Client: The target is a YjjI family glycine radical enzyme from Mycolicibacterium, possibly just one domain: MNTNDVAVLPDGNGGYTIQVVRRPGLAHSGERFAEASVHDCLQRLVVLRDAGVAVPKQQINWFADRSAGQAAVLGW

The starting binder is a nanobody, numbered sequentially along its chain: EVQLVESGGGLVQPGGSLRLSCAASGYTDSIVIYGWYRQAPGKGREFVAAIGGGGRTKYADSVKGRFTISRDNSKNTVYLQMNSLRAEDTAVYYCAALSIDRGLRHYWGQGTQVTVSS

Predicted complex (target, then binder):
């Protein structure tokens, strides 16, 4: 039973790399996404979840909470 | 579907206080951030304050120390306590919400007027 299909690592410049696990039949299997901000990461993780990739709620909430201040910058 | 309704605006003298309320209704379980924005006449909409699901808050530098955002989950209501008001705080104040139901979705209220004038 898969509870987490993504690895999310900071890139050292305020952005993150999101790696989807490689697994047959999984949407976005093995894909990597480079995102420049916490808001972009939130959007990516939600898109992946909606496509059937297992993304832990806690990870989505972590990025949502930190996106609050960036909403003004990104045109929320 | 989420509806946001602001209230509590009005006319106040400089140095005064107001508390704005934003009542959220509809499908609110997927809202992860509530925020307040404002728009003065002839200007763009600017960020004021936000509160996340974990209670983390963020403020624009222009309001830090004077404004406080808070929420009451039992009432699905978000508040903006505004103290030490200045003429430059005059604006229409909007409540906003970010939902993660079926992608990222943004919701806005229709606004409440705050006027700070002698």
């Amino acid at each position: 039973m898969n509870t987490n299909d993504v690895a999310v690592l900071p890139d050292g410049n305020g952005g993150y790399t999101i790696q989807v696990v490689r697994r047959p039949g999984l949407a976005h299997s093995g894909e990597r996404f480079a995102e420049a901000s916490v808001h972009d990461c939130l959007q990516r993780l939600v898109v992946l979840r909606d496509a059937g990739v297992a993304v832990p709620k806690q990870q989505i909430n972590w990025f949502a909470d930190r996106s609050a201040g960036q909403a003004a910058v990104l045109g929320w | 579907e989420v509806q946001l309704v602001e209230s509590g605006g009005g006319l106040v003298q400089p140095g005064g206080s107001l508390r704005l309320s934003c009542a959220a209704s509809g499908y609110t379980d997927s809202i992860v951030i509530y925020g307040w924005y404002r728009q003065a006449p002839g200007k763009g909409r600017e960020f004021v304050a936000a509160i996340g699901g974990g209670g983390r808050t963020k403020y624009a530098d222009s309001v830090k120390g004077r404004f406080t955002i808070s929420r009451d989950n039992s009432k699905n209501t978000v508040y903006l306590q505004m103290n030490s008001l200045r003429a430059e705080d005059t604006a229409v104040y909007y409540c906003a919400a970010l939902s993660i139901d079926r992608g990222l979705r943004h919701y806005w209220g229709q606004g409440t007027q705050v006027t700070v004038s002698s």

Where does it sit?

Consultant: On a mostly helical surface. CDR1 and CDR2 cover the target's Ala64 to Gly69, while CDR3 reaches its Leu42, Gln43, Val46, Arg49 and Asp50. Framework and CDR3 side chains surround the target's Trp76. All structures and binding changes here are computational predictions, not observations. Each mutant is compared with the template, the best design up to that point.

Client: What do Gly52Arg and Arg56Glu do in CDR2?

Consultant: The mutant is predicted to bind far more weakly. Gly52 grazes the target's Asp65, and Arg56 rests against it, near the like charge of target Arg66. Swapping charges looks reasonable, but the mutant has no reliable pose to interpret. Arginine may be too bulky at 52.

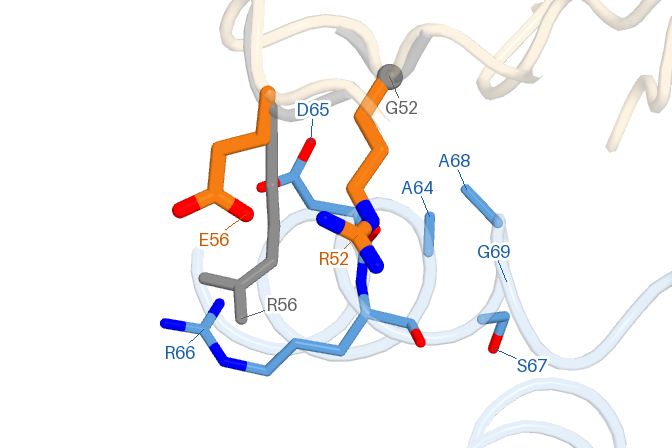
Gly52Arg and Arg56Glu are laid onto the earlier pose near target Asp65 and Arg66, with old side chains gray, new ones orange and target residues blue. Throughout, dashed lines are the polar contacts of just the one model drawn; the text counts only contacts that most of the models share.

Client: And Ala50Val with Leu98Phe?

Consultant: The calculation strongly disfavors them. Ala50 in CDR2 meets target Ala68, and Leu98 in CDR3 meets target Trp76. Both replacements add bulk and might crowd these contacts, though the mutant's placement is uncertain.

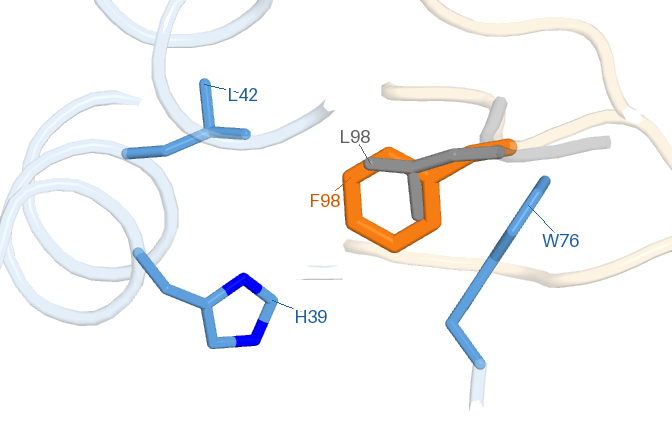
Leu98Phe is shown with target His39, Leu42 and Trp76.

Client: How about Gly55Asp and Leu104Asp?

Consultant: These are expected to hurt badly. Gly55 in CDR2 skims target Asp65, while Leu104 in CDR3 lies against target Leu42 and Gln43. No dependable pose emerges. Plausibly, one new carboxylate repels Asp65 and the other spoils a hydrophobic contact.

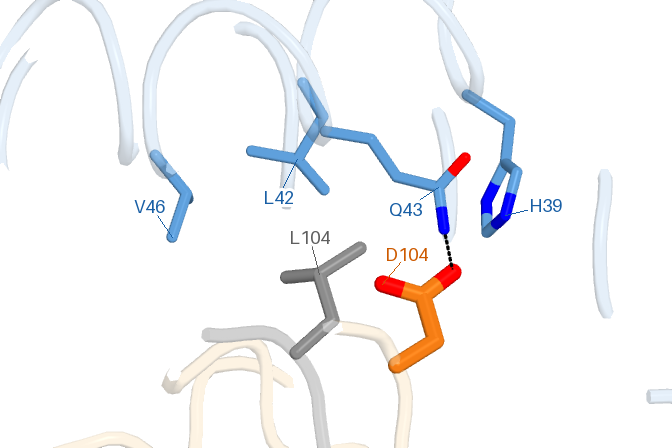
Leu104Asp is shown with target Leu42, Gln43 and Val46.

Client: What about Ala50Val with Ala97Trp?

Consultant: Weaker binding is predicted, and the pose is unresolved. Valine again enlarges the side chain facing target Ala68, while tryptophan replaces a CDR3 alanine that only brushes target Trp76. Either could be too large.

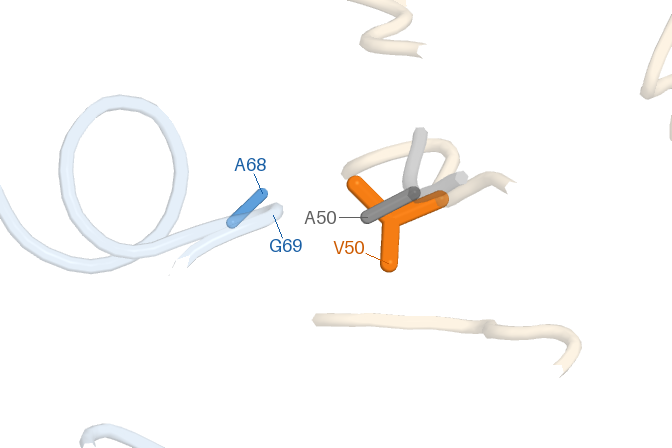
Ala50Val is shown with target Ala68 and Gly69.

Client: Gly103Asp and Leu104Ile, in CDR3?

Consultant: The pair is heavily disfavored by the calculation, with no trustworthy pose. Gly103's backbone hydrogen-bonds to target Asp50, so aspartate could bring like charges together. Isoleucine stays hydrophobic, but its different branching may fit target Leu42 and Gln43 less well.

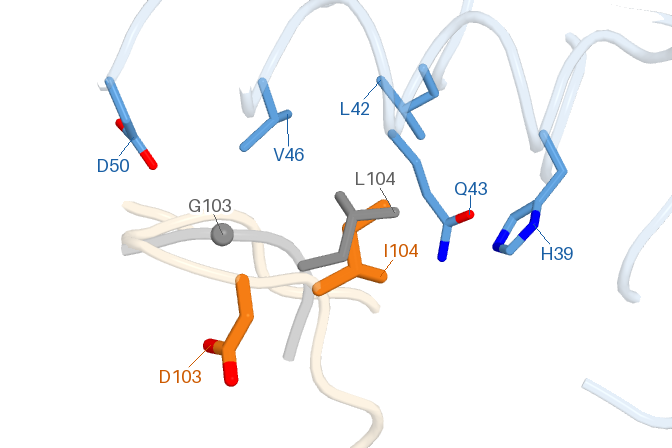
Gly103Asp and Leu104Ile are shown with target Leu42, Gln43 and Asp50.

Client: Arg102Trp with Leu104His?

Consultant: Predicted binding is much weaker. Arg102 has only glancing contact with target Arg49 and Asp50, whereas histidine replaces a well-seated leucine with a polar ring. That may be the costlier change, but without a settled pose it is a guess.

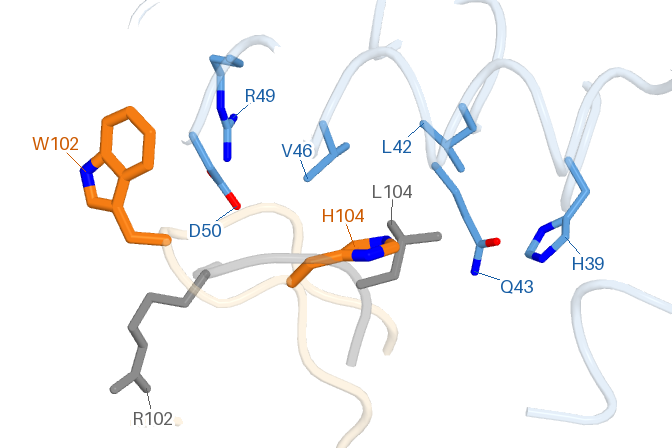
Arg102Trp and Leu104His are shown with target Leu42, Gln43, Arg49 and Asp50.

Client: What does Gly52Ser do alone?

Consultant: It is predicted to bind more tightly and becomes the template. Where glycine hardly reaches target Asp65, serine sits against it and forms a hydrogen bond. A small hydroxyl donor seems to suit that carboxylate, even though binder Ile33 loses touch with target Ala64.

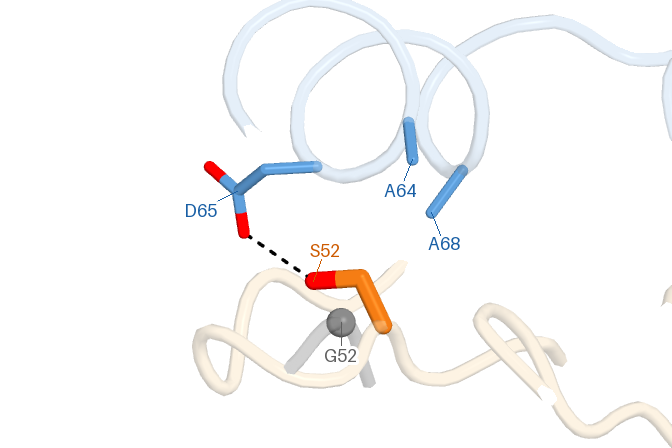
Gly52Ser is shown with target Ala64, Asp65 and Ala68.

Client: And Lys58Asp with Asp101Glu?

Consultant: The calculation favors them, so both join the template. Asp58 in CDR2 keeps lysine's contact with target Gly69. In CDR3, a marginal contact with target Arg49 becomes a backbone hydrogen bond from Glu101. That bond may contribute, but the two effects cannot be separated.

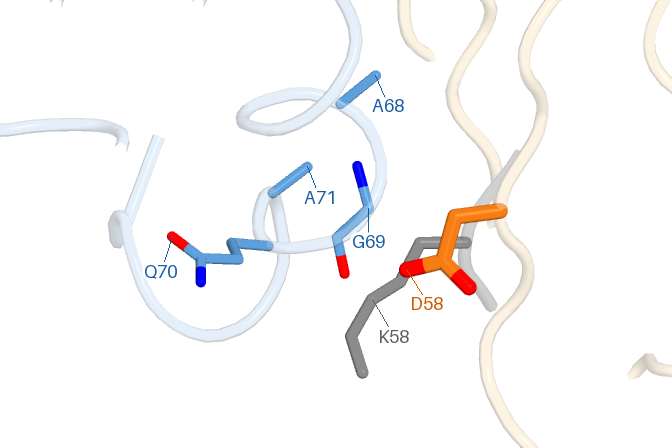
Lys58Asp is shown with target Ala68, Gly69, Gln70 and Ala71.

Client: Ile33Phe with Glu101Asp?

Consultant: They are expected to hurt considerably. Ile33 in CDR1 touches target Ser67, Ala68 and Trp76, but phenylalanine keeps only Ala68, perhaps because a rigid ring fits poorly there. Asp101 gives up the bond to target Arg49, and contacts shift elsewhere too.

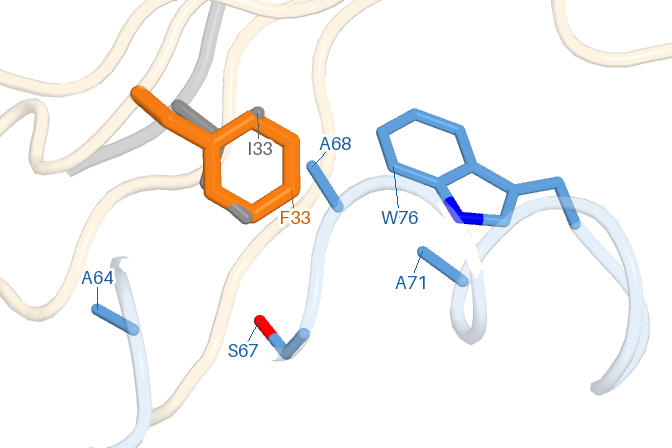
Ile33Phe is shown with target Ser67, Ala68 and Trp76.

Client: Asp58Ser and Leu104Asn?

Consultant: This mutant is predicted to bind far more weakly and cannot be placed reliably. In the template, Asp58 contacts target Gly69, and Leu104 spans target Leu42, Gln43 and Val46. Polar asparagine probably suits that largely greasy patch poorly.

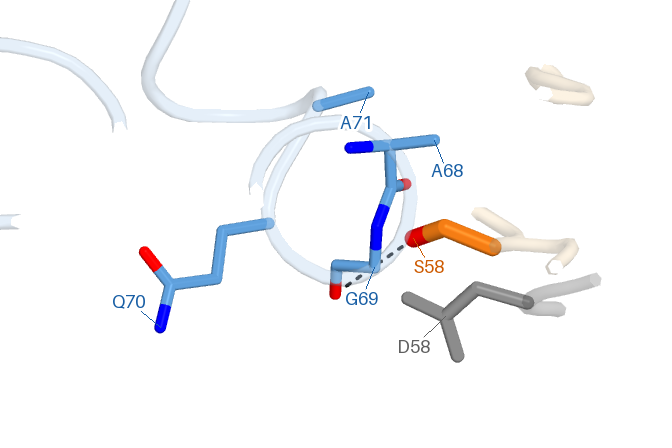
Asp58Ser is shown with target Ala68, Gly69, Gln70 and Ala71.

Client: Tyr34Ser with Gly103Ser?

Consultant: The calculation strongly disfavors this pair, leaving the pose uncertain. Tyr34 in CDR1 is only at the edge of target Trp76. Gly103 bonds to target Asp50 and may need glycine's backbone freedom, although either mutation could be responsible.

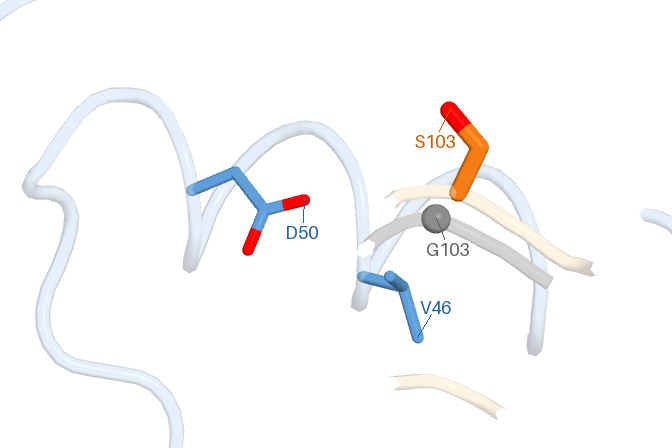
Gly103Ser is shown with target Val46 and Asp50.

Client: What about Leu98Phe by itself?

Consultant: It is expected to hurt a great deal. Phenylalanine still meets target Trp76, but binder Leu104 loses target Val46. The larger ring may push CDR3 out of position, which could also account for the earlier result with Ala50Val.

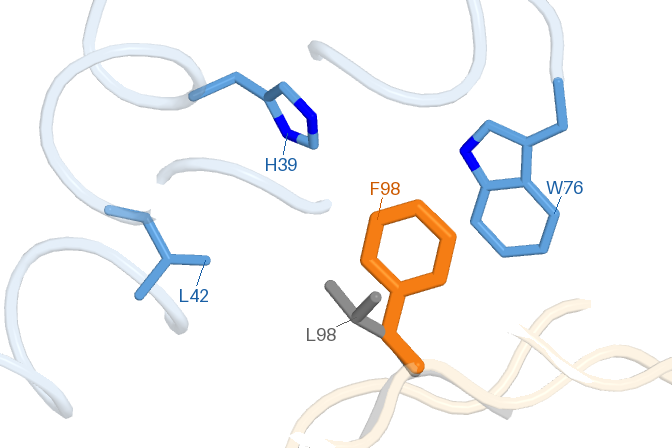
Leu98Phe is shown with target His39, Leu42 and Trp76.

Client: Ser52Leu and Arg102Lys?

Consultant: Much weaker binding is predicted, with no clear pose. Lysine conserves the charge at a peripheral position near target Arg49 and Asp50. Leucine cannot make serine's hydrogen bond to target Asp65 and, like arginine earlier, may be too big.

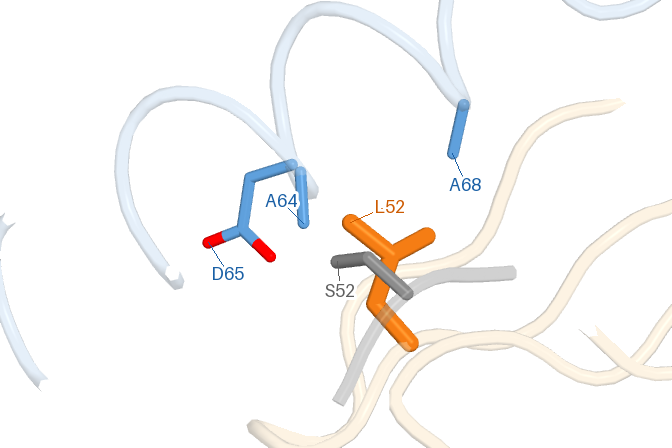
Ser52Leu is shown with target Ala64, Asp65 and Ala68.

Client: Arg105Lys with His106Lys, in CDR3?

Consultant: These are expected to help, and both are carried forward. Position 105 has no lasting target contact either way. Lys106 keeps histidine's contact with target Trp76 and adds a hydrogen bond to its backbone, perhaps thanks to its flexible reach. Binder Tyr37 also bonds to that backbone and binder Asp58 to target Ala72's, while binder Trp108 leaves Trp76.

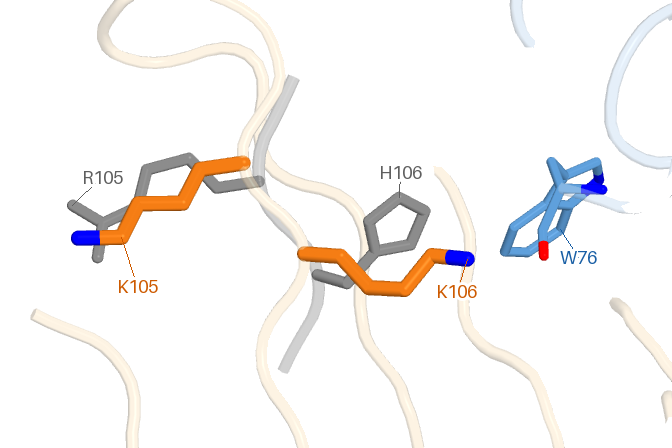
Arg105Lys and His106Lys are shown with target Trp76.

Client: Tyr34Gln and Gly35Ile, in CDR1?

Consultant: Tighter binding is predicted, making this the template. Gln34 drops tyrosine's faint contact with target Trp76, but Ile35 reaches that residue where glycine does not. Binder Phe47 now touches it too, though binder Tyr37 loses its hydrogen bond. Fuller hydrophobic enclosure of the tryptophan is a likely reason for the pair's gain.

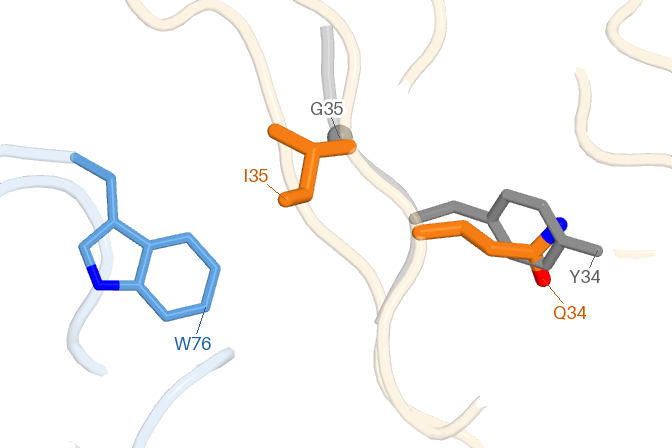
Tyr34Gln and Gly35Ile are shown with target Trp76.

Client: Ser52Gly with Asp58Asn?

Consultant: The calculation disfavors them. Glycine forfeits serine's bond to target Asp65. Asp58 bonds to the backbone of target Ala71 and Ala72, whereas asparagine bonds to Gly69's. Binder Tyr37 and Phe47 also stop lying against target Trp76, and new backbone hydrogen bonds apparently do not compensate.

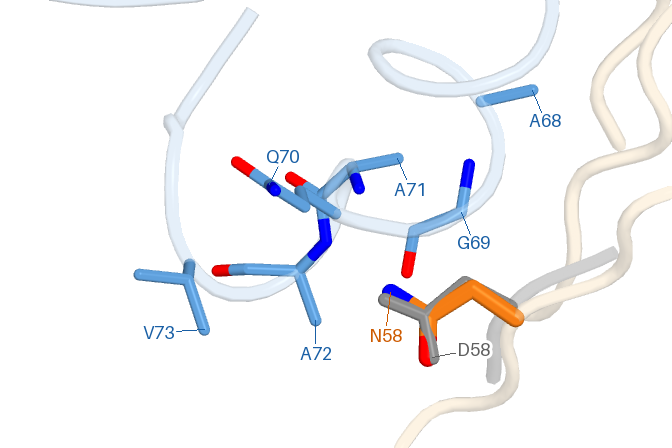
Asp58Asn is shown with target Gly69, Ala71 and Ala72.

Client: Asp58Glu with Gly103Ser?

Consultant: The mutant is predicted to bind much more weakly. Glu58 still touches target Gly69 but loses the bonds to Ala71 and Ala72, possibly by being too long. Ser103 keeps the backbone bond to target Asp50, so its contacts reveal no penalty. Binder Tyr37 and Phe47 again lose their snug fit against target Trp76.

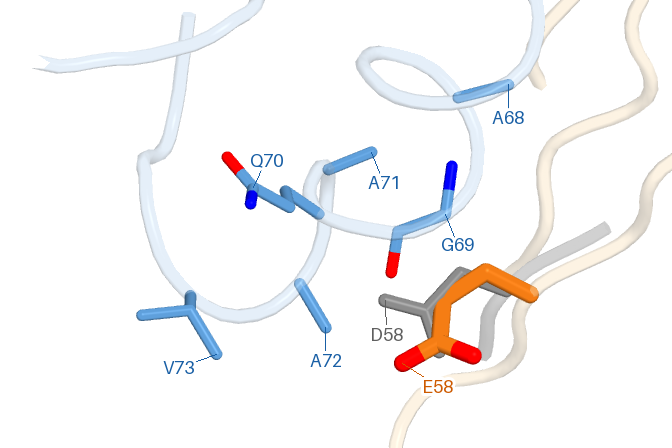
Asp58Glu is shown with target Gly69, Ala71 and Ala72.

Client: Which design is best overall?

Consultant: The one with Tyr34Gln, Gly35Ile, Gly52Ser, Lys58Asp, Asp101Glu, Arg105Lys and His106Lys. It is predicted to bind far more tightly than the start, with a confidently modelled interface: EVQLVESGGGLVQPGGSLRLSCAASGYTDSIVIQIWYRQAPGKGREFVAAISGGGRTDYADSVKGRFTISRDNSKNTVYLQMNSLRAEDTAVYYCAALSIERGLKKYWGQGTQVTVSS

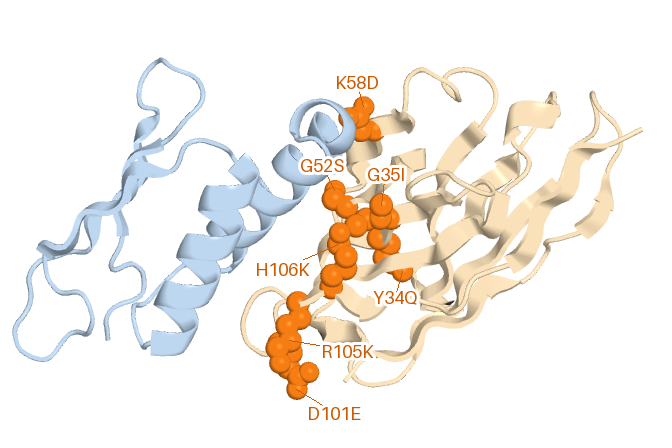
The final complex has the target in pale blue and the binder in pale orange, with side chains that differ from the start as orange spheres.

Client: So what does this target want from a binder?

Consultant: The predictions favor a hydrophobic cradle for target Trp76, built from binder Ile33, Ile35, Tyr37, Phe47, Ala50 and Leu98. They favor a small hydrogen-bond donor, serine, at binder position 52 facing target Asp65, and a short carboxylate, aspartate, at 58 near the backbone of target Ala71 and Ala72. In CDR3, they favor keeping Leu104 against target Leu42 and Gln43, Ile100 against target Val46 and Arg49, and Gly103 bonded to target Asp50.

They argue most directly against phenylalanine at binder position 98. With less certainty, because those mutations come in pairs, they also argue against added bulk at 33 and 50, large side chains at 52, and replacing Gly103 or Leu104.